# Reading an Antibody Interface on a Methionine Sulfoxide Reductase

## The surface and the starting binder

The surface covered here is mostly the exposed side of several strands, rich in threonine and arginine, with a tyrosine near its middle. Loops at its edge add a cysteine, a glutamate and a stretch of proline and glycine. It belongs to a peptide methionine sulfoxide reductase from Nocardioides, one of a family of enzymes that repair oxidized methionine. The binder is an antibody Fv, a heavy domain (VH) paired with a light domain (VL).

Target sequence: MSGPDAVAALLARVPEGWSQASYDGRRWSVTRTTRAGGRSASVYAEALDGSAVVSTNAYALGEGWVLKPCEMPLAVVVDFLAGVETRPDPDRAPTGPD

Starting binder: VH: QVQLQHSGGGLEQPGGSLRISCAASGFTFSDNSMSWVRQAPGKGLQWVSTIEMVLDETHYADSVRGRFTVSRDTSKNMVYLQMNSLRVEDTALYYCVKFGLFQSFWGQGTLVTVSS VL: DIQMTQSPATLSVSPGETVTLSCRASQSVNNALAWYRHKAGQAPMILVSGASSRGSGAPARFSGSGYGTEFTLTITSLQSEDFAVYYCLQILDEPYTFGQGTKVEVK

The two are predicted to dock like this:
Amino acid sequence: MSGPDAVAALLARVPEGWSQASYDGRRWSVTRTTRAGGRSASVYAEALDGSAVVSTNAYALGEGWVLKPCEMPLAVVVDFLAGVETRPDPDRAPTGPD
Amino acid sequence: QVQLQHSGGGLEQPGGSLRISCAASGFTFSDNSMSWVRQAPGKGLQWVSTIEMVLDETHYADSVRGRFTVSRDTSKNMVYLQMNSLRVEDTALYYCVKFGLFQSFWGQGTLVTVSS
Amino acid sequence: DIQMTQSPATLSVSPGETVTLSCRASQSVNNALAWYRHKAGQAPMILVSGASSRGSGAPARFSGSGYGTEFTLTITSLQSEDFAVYYCLQILDEPYTFGQGTKVEVK
Repeated sequence: MSGPDAVAALLARVPEGWSQASYDGRRWSVTRTTRAGGRSASVYAEALDGSAVVSTNAYALGEGWVLKPCEMPLAVVVDFLAGVETRPDPDRAPTGPD
Repeated sequence: QVQLQHSGGGLEQPGGSLRISCAASGFTFSDNSMSWVRQAPGKGLQWVSTIEMVLDETHYADSVRGRFTVSRDTSKNMVYLQMNSLRVEDTALYYCVKFGLFQSFWGQGTLVTVSS
Repeated sequence: DIQMTQSPATLSVSPGETVTLSCRASQSVNNALAWYRHKAGQAPMILVSGASSRGSGAPARFSGSGYGTEFTLTITSLQSEDFAVYYCLQILDEPYTFGQGTKVEVK
């Protein structure tokens, strides 16, 4: 884990909303949700075979972003974000308030 | 091992004030959020307030906004709920809660009774 | 605020039956939806998080599904400890909101 700019780059690999993805030889469902006016986000991912979950919060602090994993080691989250290949589903893309 | 221990509670009159507390252990307190959830007699669960400690943000249900204040003392791993301008409808069992991905942790609850 | 509406309000069933509980959100909550079982005298127990991920210690007979505004919890082969009140909870936007609960009771 190299620093705050590296975390921002990792987060950018996951588009907002729900996506289909591939990681570690499995297909995944991945959801990124932005909160606090863009000052925080969460990423929740689940292997479609039910074998694994990856979950983290992220916060924009000072000079960069920080990951706070949800009940799992940081390395699990970092490895997932670095290796995941996402394909957004346009039929499930978020819509505006209206 | 996550443990949440309540203190405080009791009987107050409408318009009165009360502070309830929750001592937390078994996780990195400053990296987490803590919530208050209440259950009025014969009613369901109602979220009351959350303090998110990384950004130091507080959030409240509309029914308590402006009357209740959630706060923390990181040096003591304590969360507090200051309840002012109490109303009869605030009567409930109040839980402090750490919501989690795979397991949620709930304190034993503390009873707050507001009556004349 | 995002309102969560559960149905049915009460469900009368026999042990061993398969039941499905519903939860509807007033606006999309994506998959930020959890299900809890609340037995009298005990703390609520998380059964499902992220709409479909089974919670730690939740029996395999519980499964969740849904995305956006409509969610279900299915209990296969209902056991005696499953006669309880069930809540859905959205954690997408504050204020976080519970549904009003579904009481599952013995027929």

Numbering runs sequentially along each chain. All structures and effects here are computed, by comparing modelled interfaces, and none is measured.

In the starting model, VH loop 2 lies over the target's Y59 and R39, with E57 of VH forming a salt bridge to R39. D31 of VH pairs with the target's K68. VH loop 3 places L101 against Y44 and C70 of the target, while the VL loops run along its threonine strand and R35. Each candidate below changes the best design so far, called the baseline.

## VL loop 1 and the threonine strand

The first candidate carries N to D at position 31 of VL. The asparagine packs against the target's T31. Flagging this mutation: probably looser than the baseline, which stays as it is. The model places no contact for D31 with confidence. A likely reason is that a negative charge gains little beside a neutral threonine.

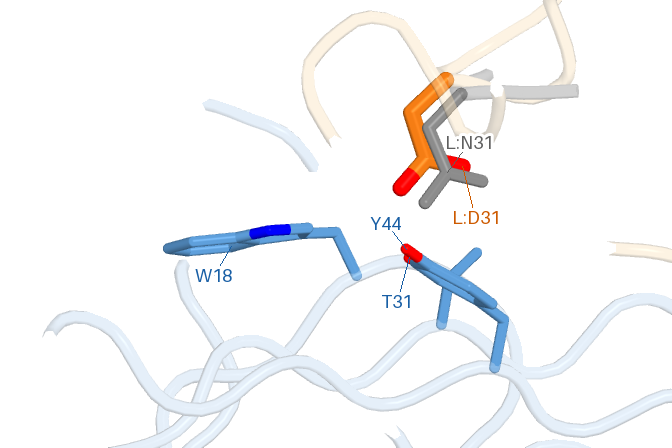
N to D at position 31 of VL, laid onto the earlier design's pose, with the old side chain gray, the new one orange and the target's W18, T31 and Y44 blue. Each close-up shows one of several predicted models, with close polar atoms joined by dashes; a bond that most other predictions lack is treated as absent in the text.

The next candidate pairs Q to S at position 103 of VH with N to S at position 30 of VL. Q103 grazes the target's E71, and N30 lightly meets T31 and T33. The binder is altered by both mutations, and its predicted grip on the target is thereby tightened, so both enter the baseline. S103 has no lasting contact and S30 only grazes T33. The pose shifts: F102 of VH moves from E71 to Y44, E57 of VH packs against R39, and N31 of VL hydrogen-bonds to T33, while the backbone hydrogen bonds from L101 and F102 of VH to E71 disappear. Shorter side chains may let the loops settle closer, but the two effects cannot be separated.

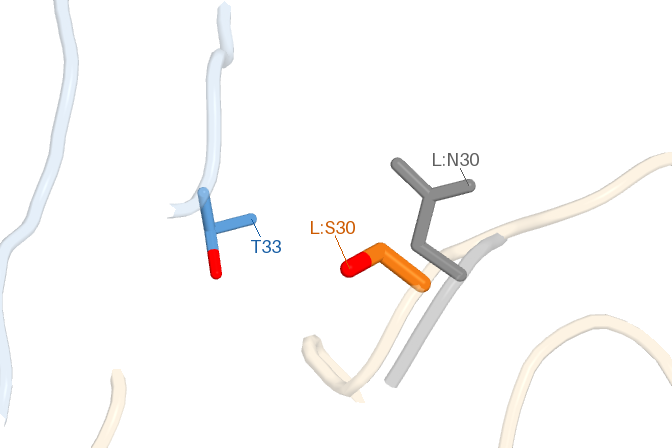
N to S at position 30 of VL, with the old binder laid onto the new pose, beside the target's T33.

## VH loops 3 and 2, from C70 to Y59

Here G becomes H at position 100 of VH, a glycine with no steady contact of its own. Binding after this mutation is predicted to be about on par with that of the baseline, which is kept. H100 packs against the target's C70, and K98 of VH gains a salt bridge with E71. In exchange, E57 of VH no longer packs against R39, and D93 of VL loses its hydrogen bonds to the backbone of A36 and G37. The gains and losses plausibly offset each other.

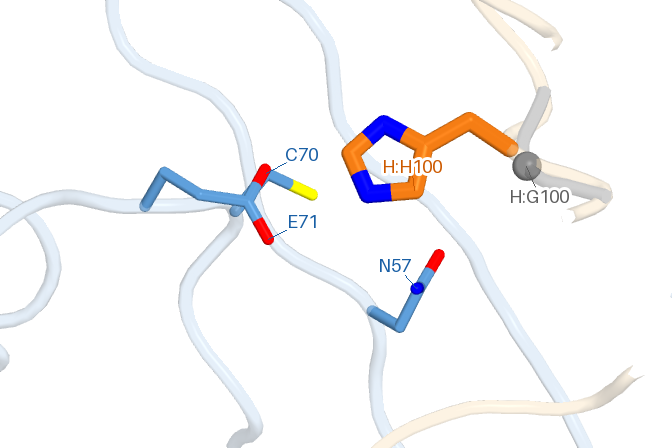
G to H at position 100 of VH, with the target's N57, C70 and E71.

Another candidate has V to L at position 54 of VH. The valine packs against the target's Y59 and K68. What the mutation produces, where the target is concerned, is much weaker predicted binding, and V54 remains. No contact of L54 is modelled with confidence, so the contacts themselves explain little. Leucine is slightly larger than valine, and this spot may have no room to spare.

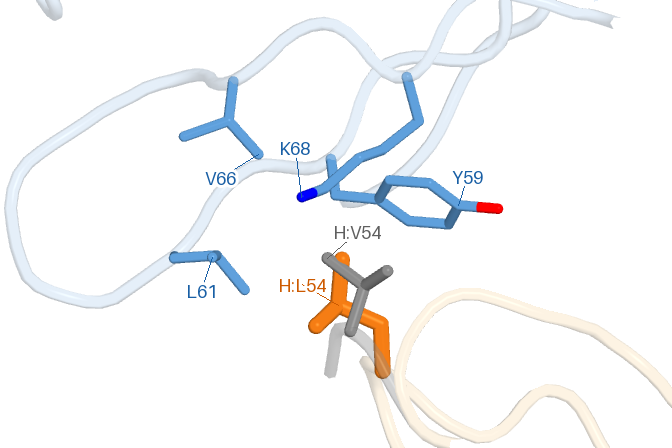
V to L at position 54 of VH, with the target's Y59, L61, V66 and K68.

## VL loops 2 and 3, beside Y44 and R35

Two VL mutations come together: S to D at position 53 and L to G at position 92. S53 only brushes the target's Y44, while L92 shares a backbone-to-backbone hydrogen bond with A36. Re these two on this binder: it is predicted to bind the target far more loosely, and neither is kept. Neither new residue has a contact placed with confidence. Glycine removes the whole leucine side chain, which may cost the loop some of its shape, but the aspartate could be equally to blame.

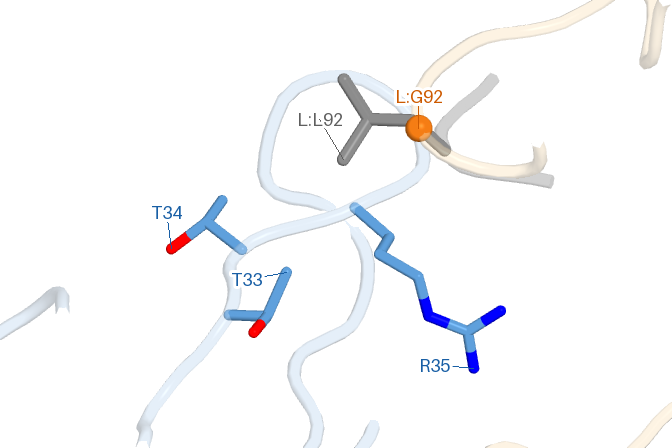
L to G at position 92 of VL, laid onto the earlier design's pose, with the target's T33, T34 and R35.

The following candidate combines I to W at position 91 of VL with L to V at position 92. I91 lightly touches the target's R35, and L92 holds the same backbone hydrogen bond with A36. The pair is predicted to be strongly unfavorable for binding, and the baseline stands. W91 does pack against R35, and V92 keeps the bond to A36. Elsewhere, E57 of VH leaves R39, Y67 of VL leaves G96, and D93 of VL loses its hydrogen bond to the backbone of A36. Tryptophan's bulk may push the neighboring contacts away, though the valine could contribute.

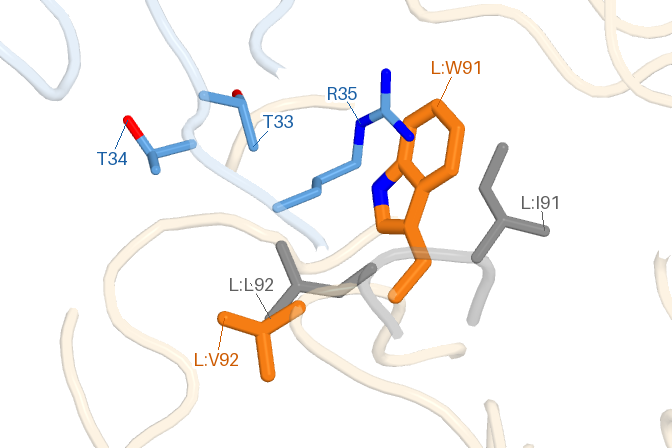
I to W at position 91 and L to V at position 92 of VL, with the target's T33, T34 and R35.

## VH loop 3, against Y44

At position 102 of VH, F becomes M. The phenylalanine packs against the target's Y44. Flagging this single mutation: probably tighter than the baseline, so M102 is carried forward. M102 still packs against Y44, and its neighbor L101 now reaches S42 and C70. S30 of VL gains a hydrogen bond to E16, while Y67 of VL loses G96 and D93 of VL loses the backbone of A36. Methionine is less bulky than phenylalanine, which may give L101 room to settle.

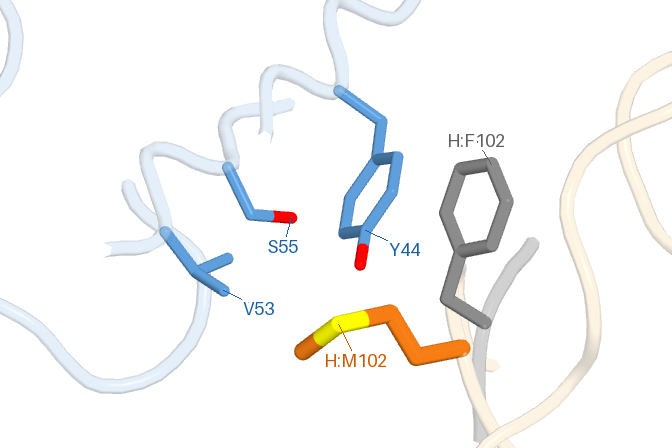
F to M at position 102 of VH, with the target's Y44, V53 and S55.

A triple candidate brings L to Y at position 101 of VH, M to F at position 102 of VH and I to T at position 91 of VL. L101 packs against the target's S42 and C70, M102 against Y44, and I91 against R35. The binder is altered by all three, and its grip on the target is thereby loosened, according to the prediction; none is retained. Y101 packs against Y44 alone, F102 spreads over Y44, V53 and S55, and T91 makes a backbone hydrogen bond to R35. E52 of VH gains packing and a hydrogen bond at Y59, and K98 of VH pairs with E71. Yet V54 of VH loses K68, and E57 and H59 of VH lose R39. Two bulky rings side by side may disturb loop 2, though no one mutation can be singled out.

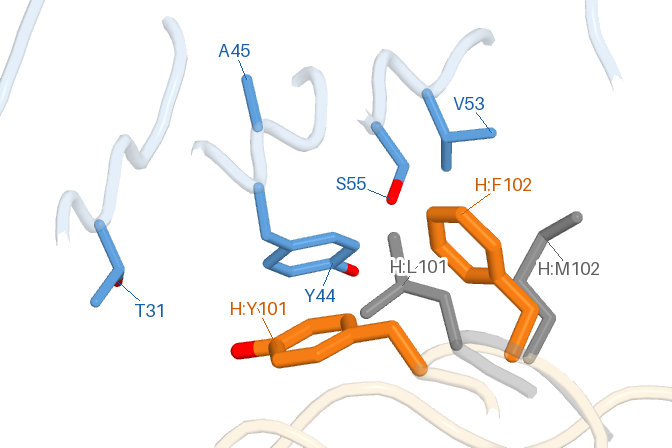
L to Y at position 101 and M to F at position 102 of VH, with the old binder laid onto the new pose, near the target's T31, Y44, A45, V53 and S55.

## VH loop 2 and the charges around R39

This candidate combines V to A at position 54 of VH, L to Y at position 101 of VH and E to N at position 94 of VL. V54 packs against the target's Y59 and K68, and L101 against S42 and C70. E94 packs against A36 and forms a salt bridge with R39. Binding after these mutations is predicted to be far worse than that of the baseline, which remains. None of the three new residues has a confidently modelled contact. Asparagine is neutral and cannot keep the salt bridge with R39, which is probably part of the loss, but the shares are unknown.

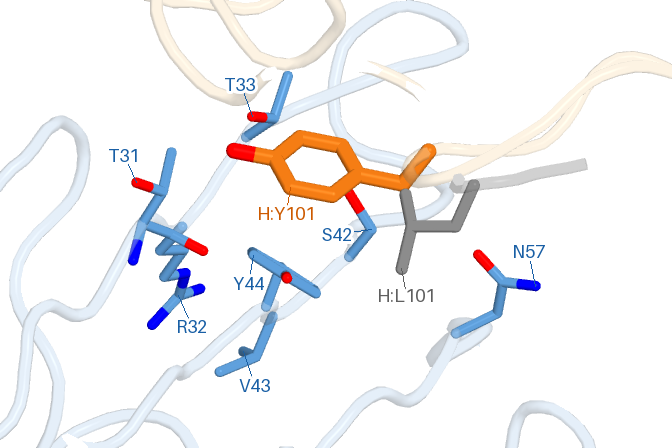
L to Y at position 101 of VH, laid onto the earlier design's pose, with the target's T31, R32, T33, S42, V43, Y44 and N57.

Next, E changes to K at position 52 of VH. The glutamate makes only light contact with the target's Y59. What this mutation produces, where the target is concerned, is much weaker predicted binding, and E52 stays. K52 has no contact modelled with confidence. The surface nearby carries R35, R39 and K68, so swapping a negative charge for a positive one probably invites repulsion.

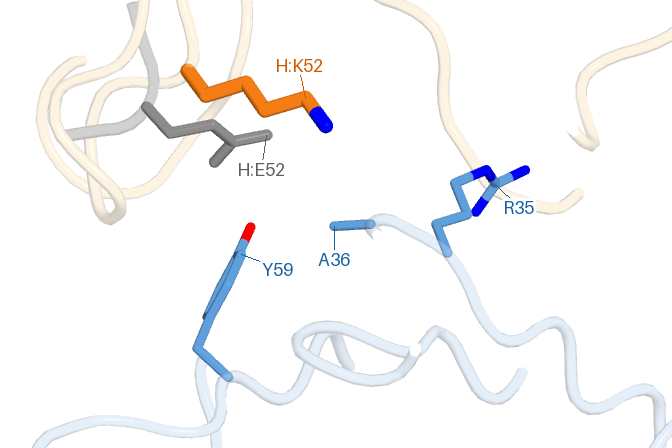
E to K at position 52 of VH, with the target's R35, A36 and Y59.

Two mutations follow: L to M at position 55 of VH and E to H at position 94 of VL. L55 packs against the target's R39 and Y59; E94 packs against A36 and pairs with R39. Re this pair on the binder: it is predicted to bind the target far more loosely, and the baseline is unchanged. M55 keeps both of leucine's contacts, but H94 has no steady one. E57 and H59 of VH also lose R39, and L92 of VL loses T34. Removing the acid that faces R39 is a likely cause, though the methionine is not cleared.

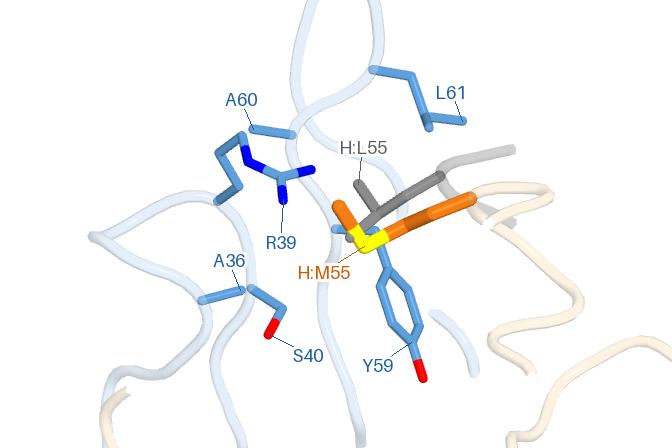
L to M at position 55 of VH, with the target's A36, R39, S40, Y59, A60 and L61.

## VL loop 2 and VH loop 3, over Y44

Three positions change here: M to H at position 102 of VH, A to F at position 51 of VL and I to Q at position 91 of VL. M102 packs against the target's Y44, A51 has no steady contact, and I91 packs against R35. The set is predicted to be favorable for binding, and all three join the baseline. H102 stays on Y44, F51 packs against T33, S42 and Y44, and Q91 only grazes R35. S52 of VL now packs against Y44 and hydrogen-bonds to E46, and E52 of VH packs against Y59. Hydrogen bonds from H59 of VH to R39, S30 of VL to E16 and N31 of VL to the backbone of R32 are lost. The large aromatic ring at position 51 adds contact where alanine has none, a plausible source of the gain, but the three effects are not separated.

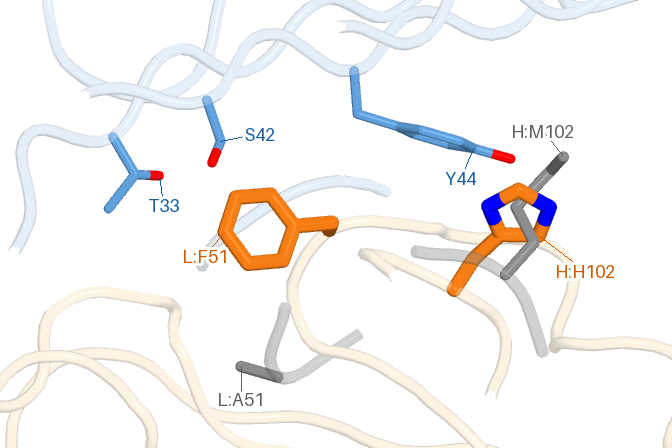
A to F at position 51 of VL and M to H at position 102 of VH, with the old binder laid onto the new pose, near the target's T33, S42 and Y44.

At position 101 of VH, L becomes H. The leucine packs against the target's S42, Y44 and C70. Flagging this one: probably looser than the baseline, which keeps L101. H101 gains hydrogen bonds to S42, S55 and N57 and still packs against S42 and Y44, but leaves C70. E57 of VH loses R39, and S53 and R54 of VL lose contacts with E46. The new polar bonds apparently do not repay the lost greasy contact with C70.

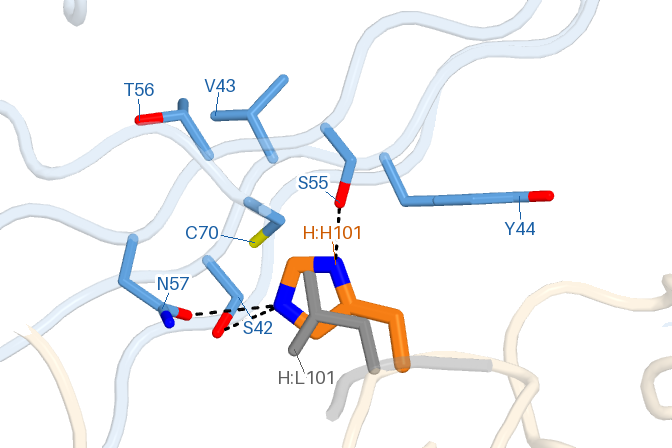
L to H at position 101 of VH, with the target's S42, V43, Y44, S55, T56, N57 and C70.

## Contacts from both chains, R39 to Y44

Position 55 of VH now takes L to I. The leucine packs against the target's R39 and Y59. The binder is altered by this mutation alone, and its predicted grip on the target is thereby greatly loosened; L55 is kept. I55 touches the same two residues, so its own contacts do not explain the drop. Around it, E52 of VH trades Y59 for a hydrogen bond to S40, and L101 of VH loses S42 and C70. Isoleucine matches leucine in size but branches differently, which may be enough to shift the loop.

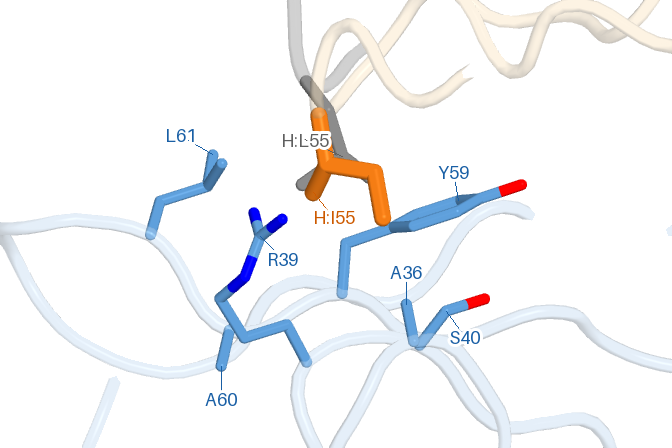
L to I at position 55 of VH, with the target's A36, R39, S40, Y59, A60 and L61.

A further triple has L to I at position 101 of VH, A to V at position 32 of VL and Q to A at position 91 of VL. L101 packs against the target's S42, Y44 and C70, while A32 and Q91 each graze R35. Binding after these mutations is predicted to be worse than that of the baseline, which stands. The binder sits in a different pose: I101 packs against Y44 and S55 with a backbone hydrogen bond to E71, V32 packs against T31, and A91 still grazes R35. The loss of C70 may matter again, but with three mutations and a new pose the cause stays open.

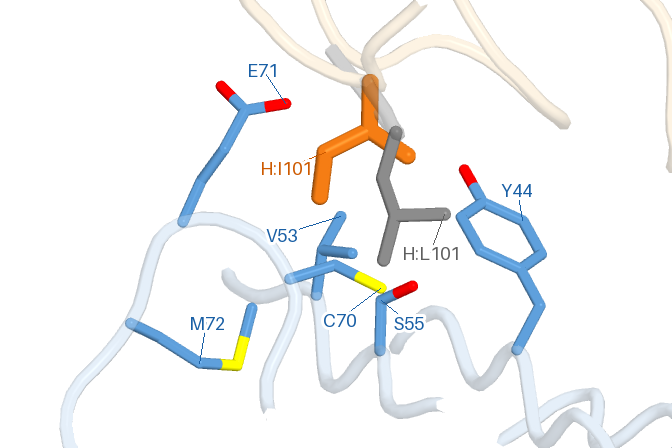
L to I at position 101 of VH, with the old binder laid onto the new pose, near the target's Y44, V53, S55, C70, E71 and M72.

This candidate joins H to F at position 102 of VH with Q to G at position 91 and Y to N at position 96 of VL. H102 packs against the target's Y44, Q91 grazes R35, and Y96 has no steady contact. What the three produce, where the target is concerned, is much weaker predicted binding, and none is adopted. F102 packs against E71 instead of Y44, and neither G91 nor N96 holds a steady contact. V54 of VH loses K68, and E57 of VH loses R39. The bulkier phenylalanine may fit poorly over Y44, but the VL mutations could share the cost.

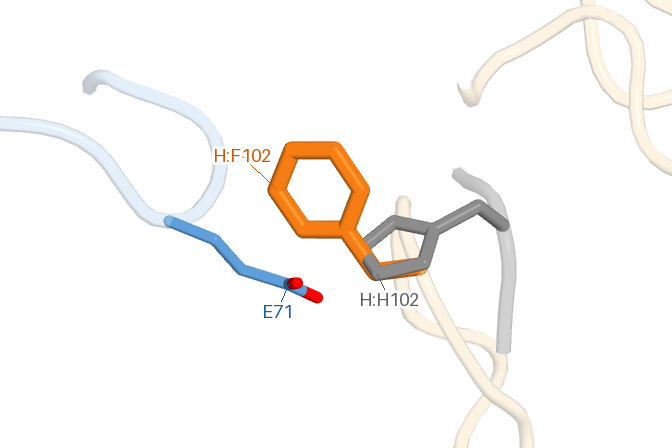
H to F at position 102 of VH, with the old binder laid onto the new pose, near the target's E71.

In another pairing, H becomes F at position 102 of VH and F becomes A at position 51 of VL. H102 packs against the target's Y44, and F51 against T33, S42 and Y44. Re these two on this binder: it is predicted to bind the target far more loosely, and the baseline holds. F102 remains on Y44, but A51 touches nothing steadily. S52 of VL loses both Y44 and E46, and S53 of VL loses its backbone hydrogen bond to E46. Alanine is too small to replace the ring's contacts, a likely part of the loss, though position 102 changes too.

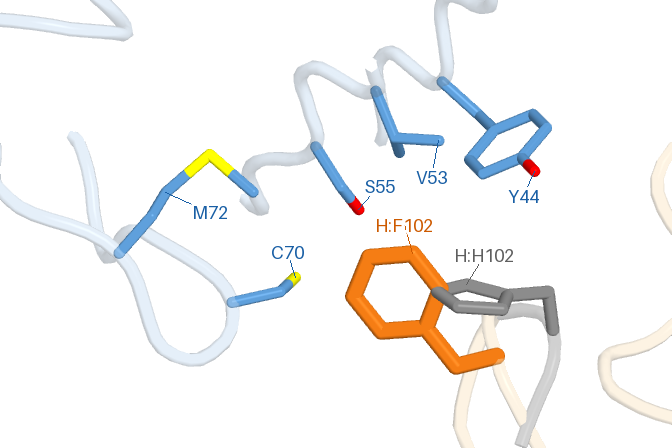
H to F at position 102 of VH, with the target's Y44, V53, S55, C70 and M72.

## VL loop 1, near T33

At position 31 of VL, N becomes R. The asparagine hydrogen-bonds to the target's T33. The mutation is predicted to be strongly unfavorable for binding, so N31 is retained. R31 packs against W18 and P97 instead. E57 of VH loses R39, F51 of VL loses S42, and R54 of VL loses E46. A long, charged side chain probably suits this threonine patch less well than a short, neutral one.

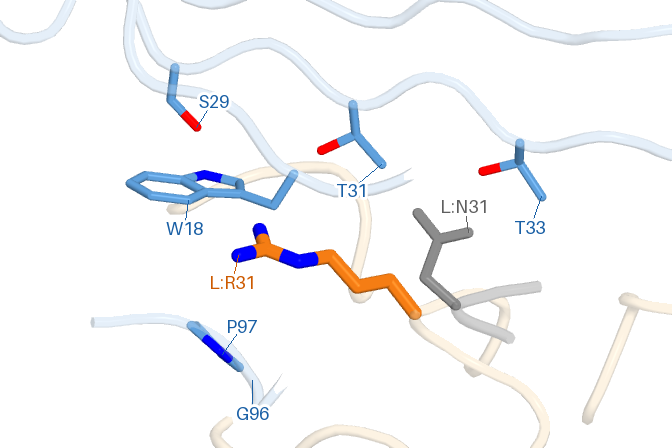
N to R at position 31 of VL, with the target's W18, S29, T31, T33, G96 and P97.

## The resulting binder and what this target wants

The best design overall is the baseline set by the candidate that brought in F51 of VL. It differs from the start by F to H at position 102 and Q to S at position 103 of VH, and by N to S at position 30, A to F at position 51 and I to Q at position 91 of VL. Its predicted binding is far better than that of the start.

Final binder: VH: QVQLQHSGGGLEQPGGSLRISCAASGFTFSDNSMSWVRQAPGKGLQWVSTIEMVLDETHYADSVRGRFTVSRDTSKNMVYLQMNSLRVEDTALYYCVKFGLHSSFWGQGTLVTVSS VL: DIQMTQSPATLSVSPGETVTLSCRASQSVSNALAWYRHKAGQAPMILVSGFSSRGSGAPARFSGSGYGTEFTLTITSLQSEDFAVYYCLQQLDEPYTFGQGTKVEVK

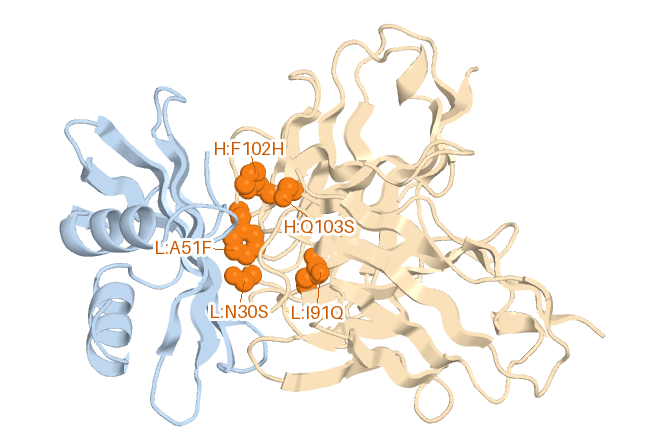
The whole final complex, with the target pale blue, the binder pale orange and the side chains that differ from the start as orange spheres.

The predictions favor acids facing the target's basic patch. In VH, D31 pairs with K68 and E57 with R39, and E52 should not become lysine. In VL, E94 also pairs with R39; both neutral-leaning replacements come out far worse, though always in company.

VH loop 2 favors exact greasy shapes over Y59. Leucine at position 54 and isoleucine at position 55 each fail in the predictions on their own, so even small changes of size or branching there are best avoided.

In VH loop 3, position 101 favors leucine, which reaches S42, Y44 and C70. Histidine is predicted to be worse alone, as are tyrosine and isoleucine in combination. Position 102 favors something less bulky than phenylalanine over Y44: methionine helps by itself, while histidine arrives with other mutations. Position 100 appears to accept glycine or histidine equally.

In VL, position 31 favors a short, neutral, polar side chain near T31 and T33, since either charge is predicted to weaken binding. Position 51 probably favors a large aromatic ring against T33, S42 and Y44, although it was never tested alone. Tryptophan at position 91 and changes to L92 are best treated with caution, as they appear only in losing combinations.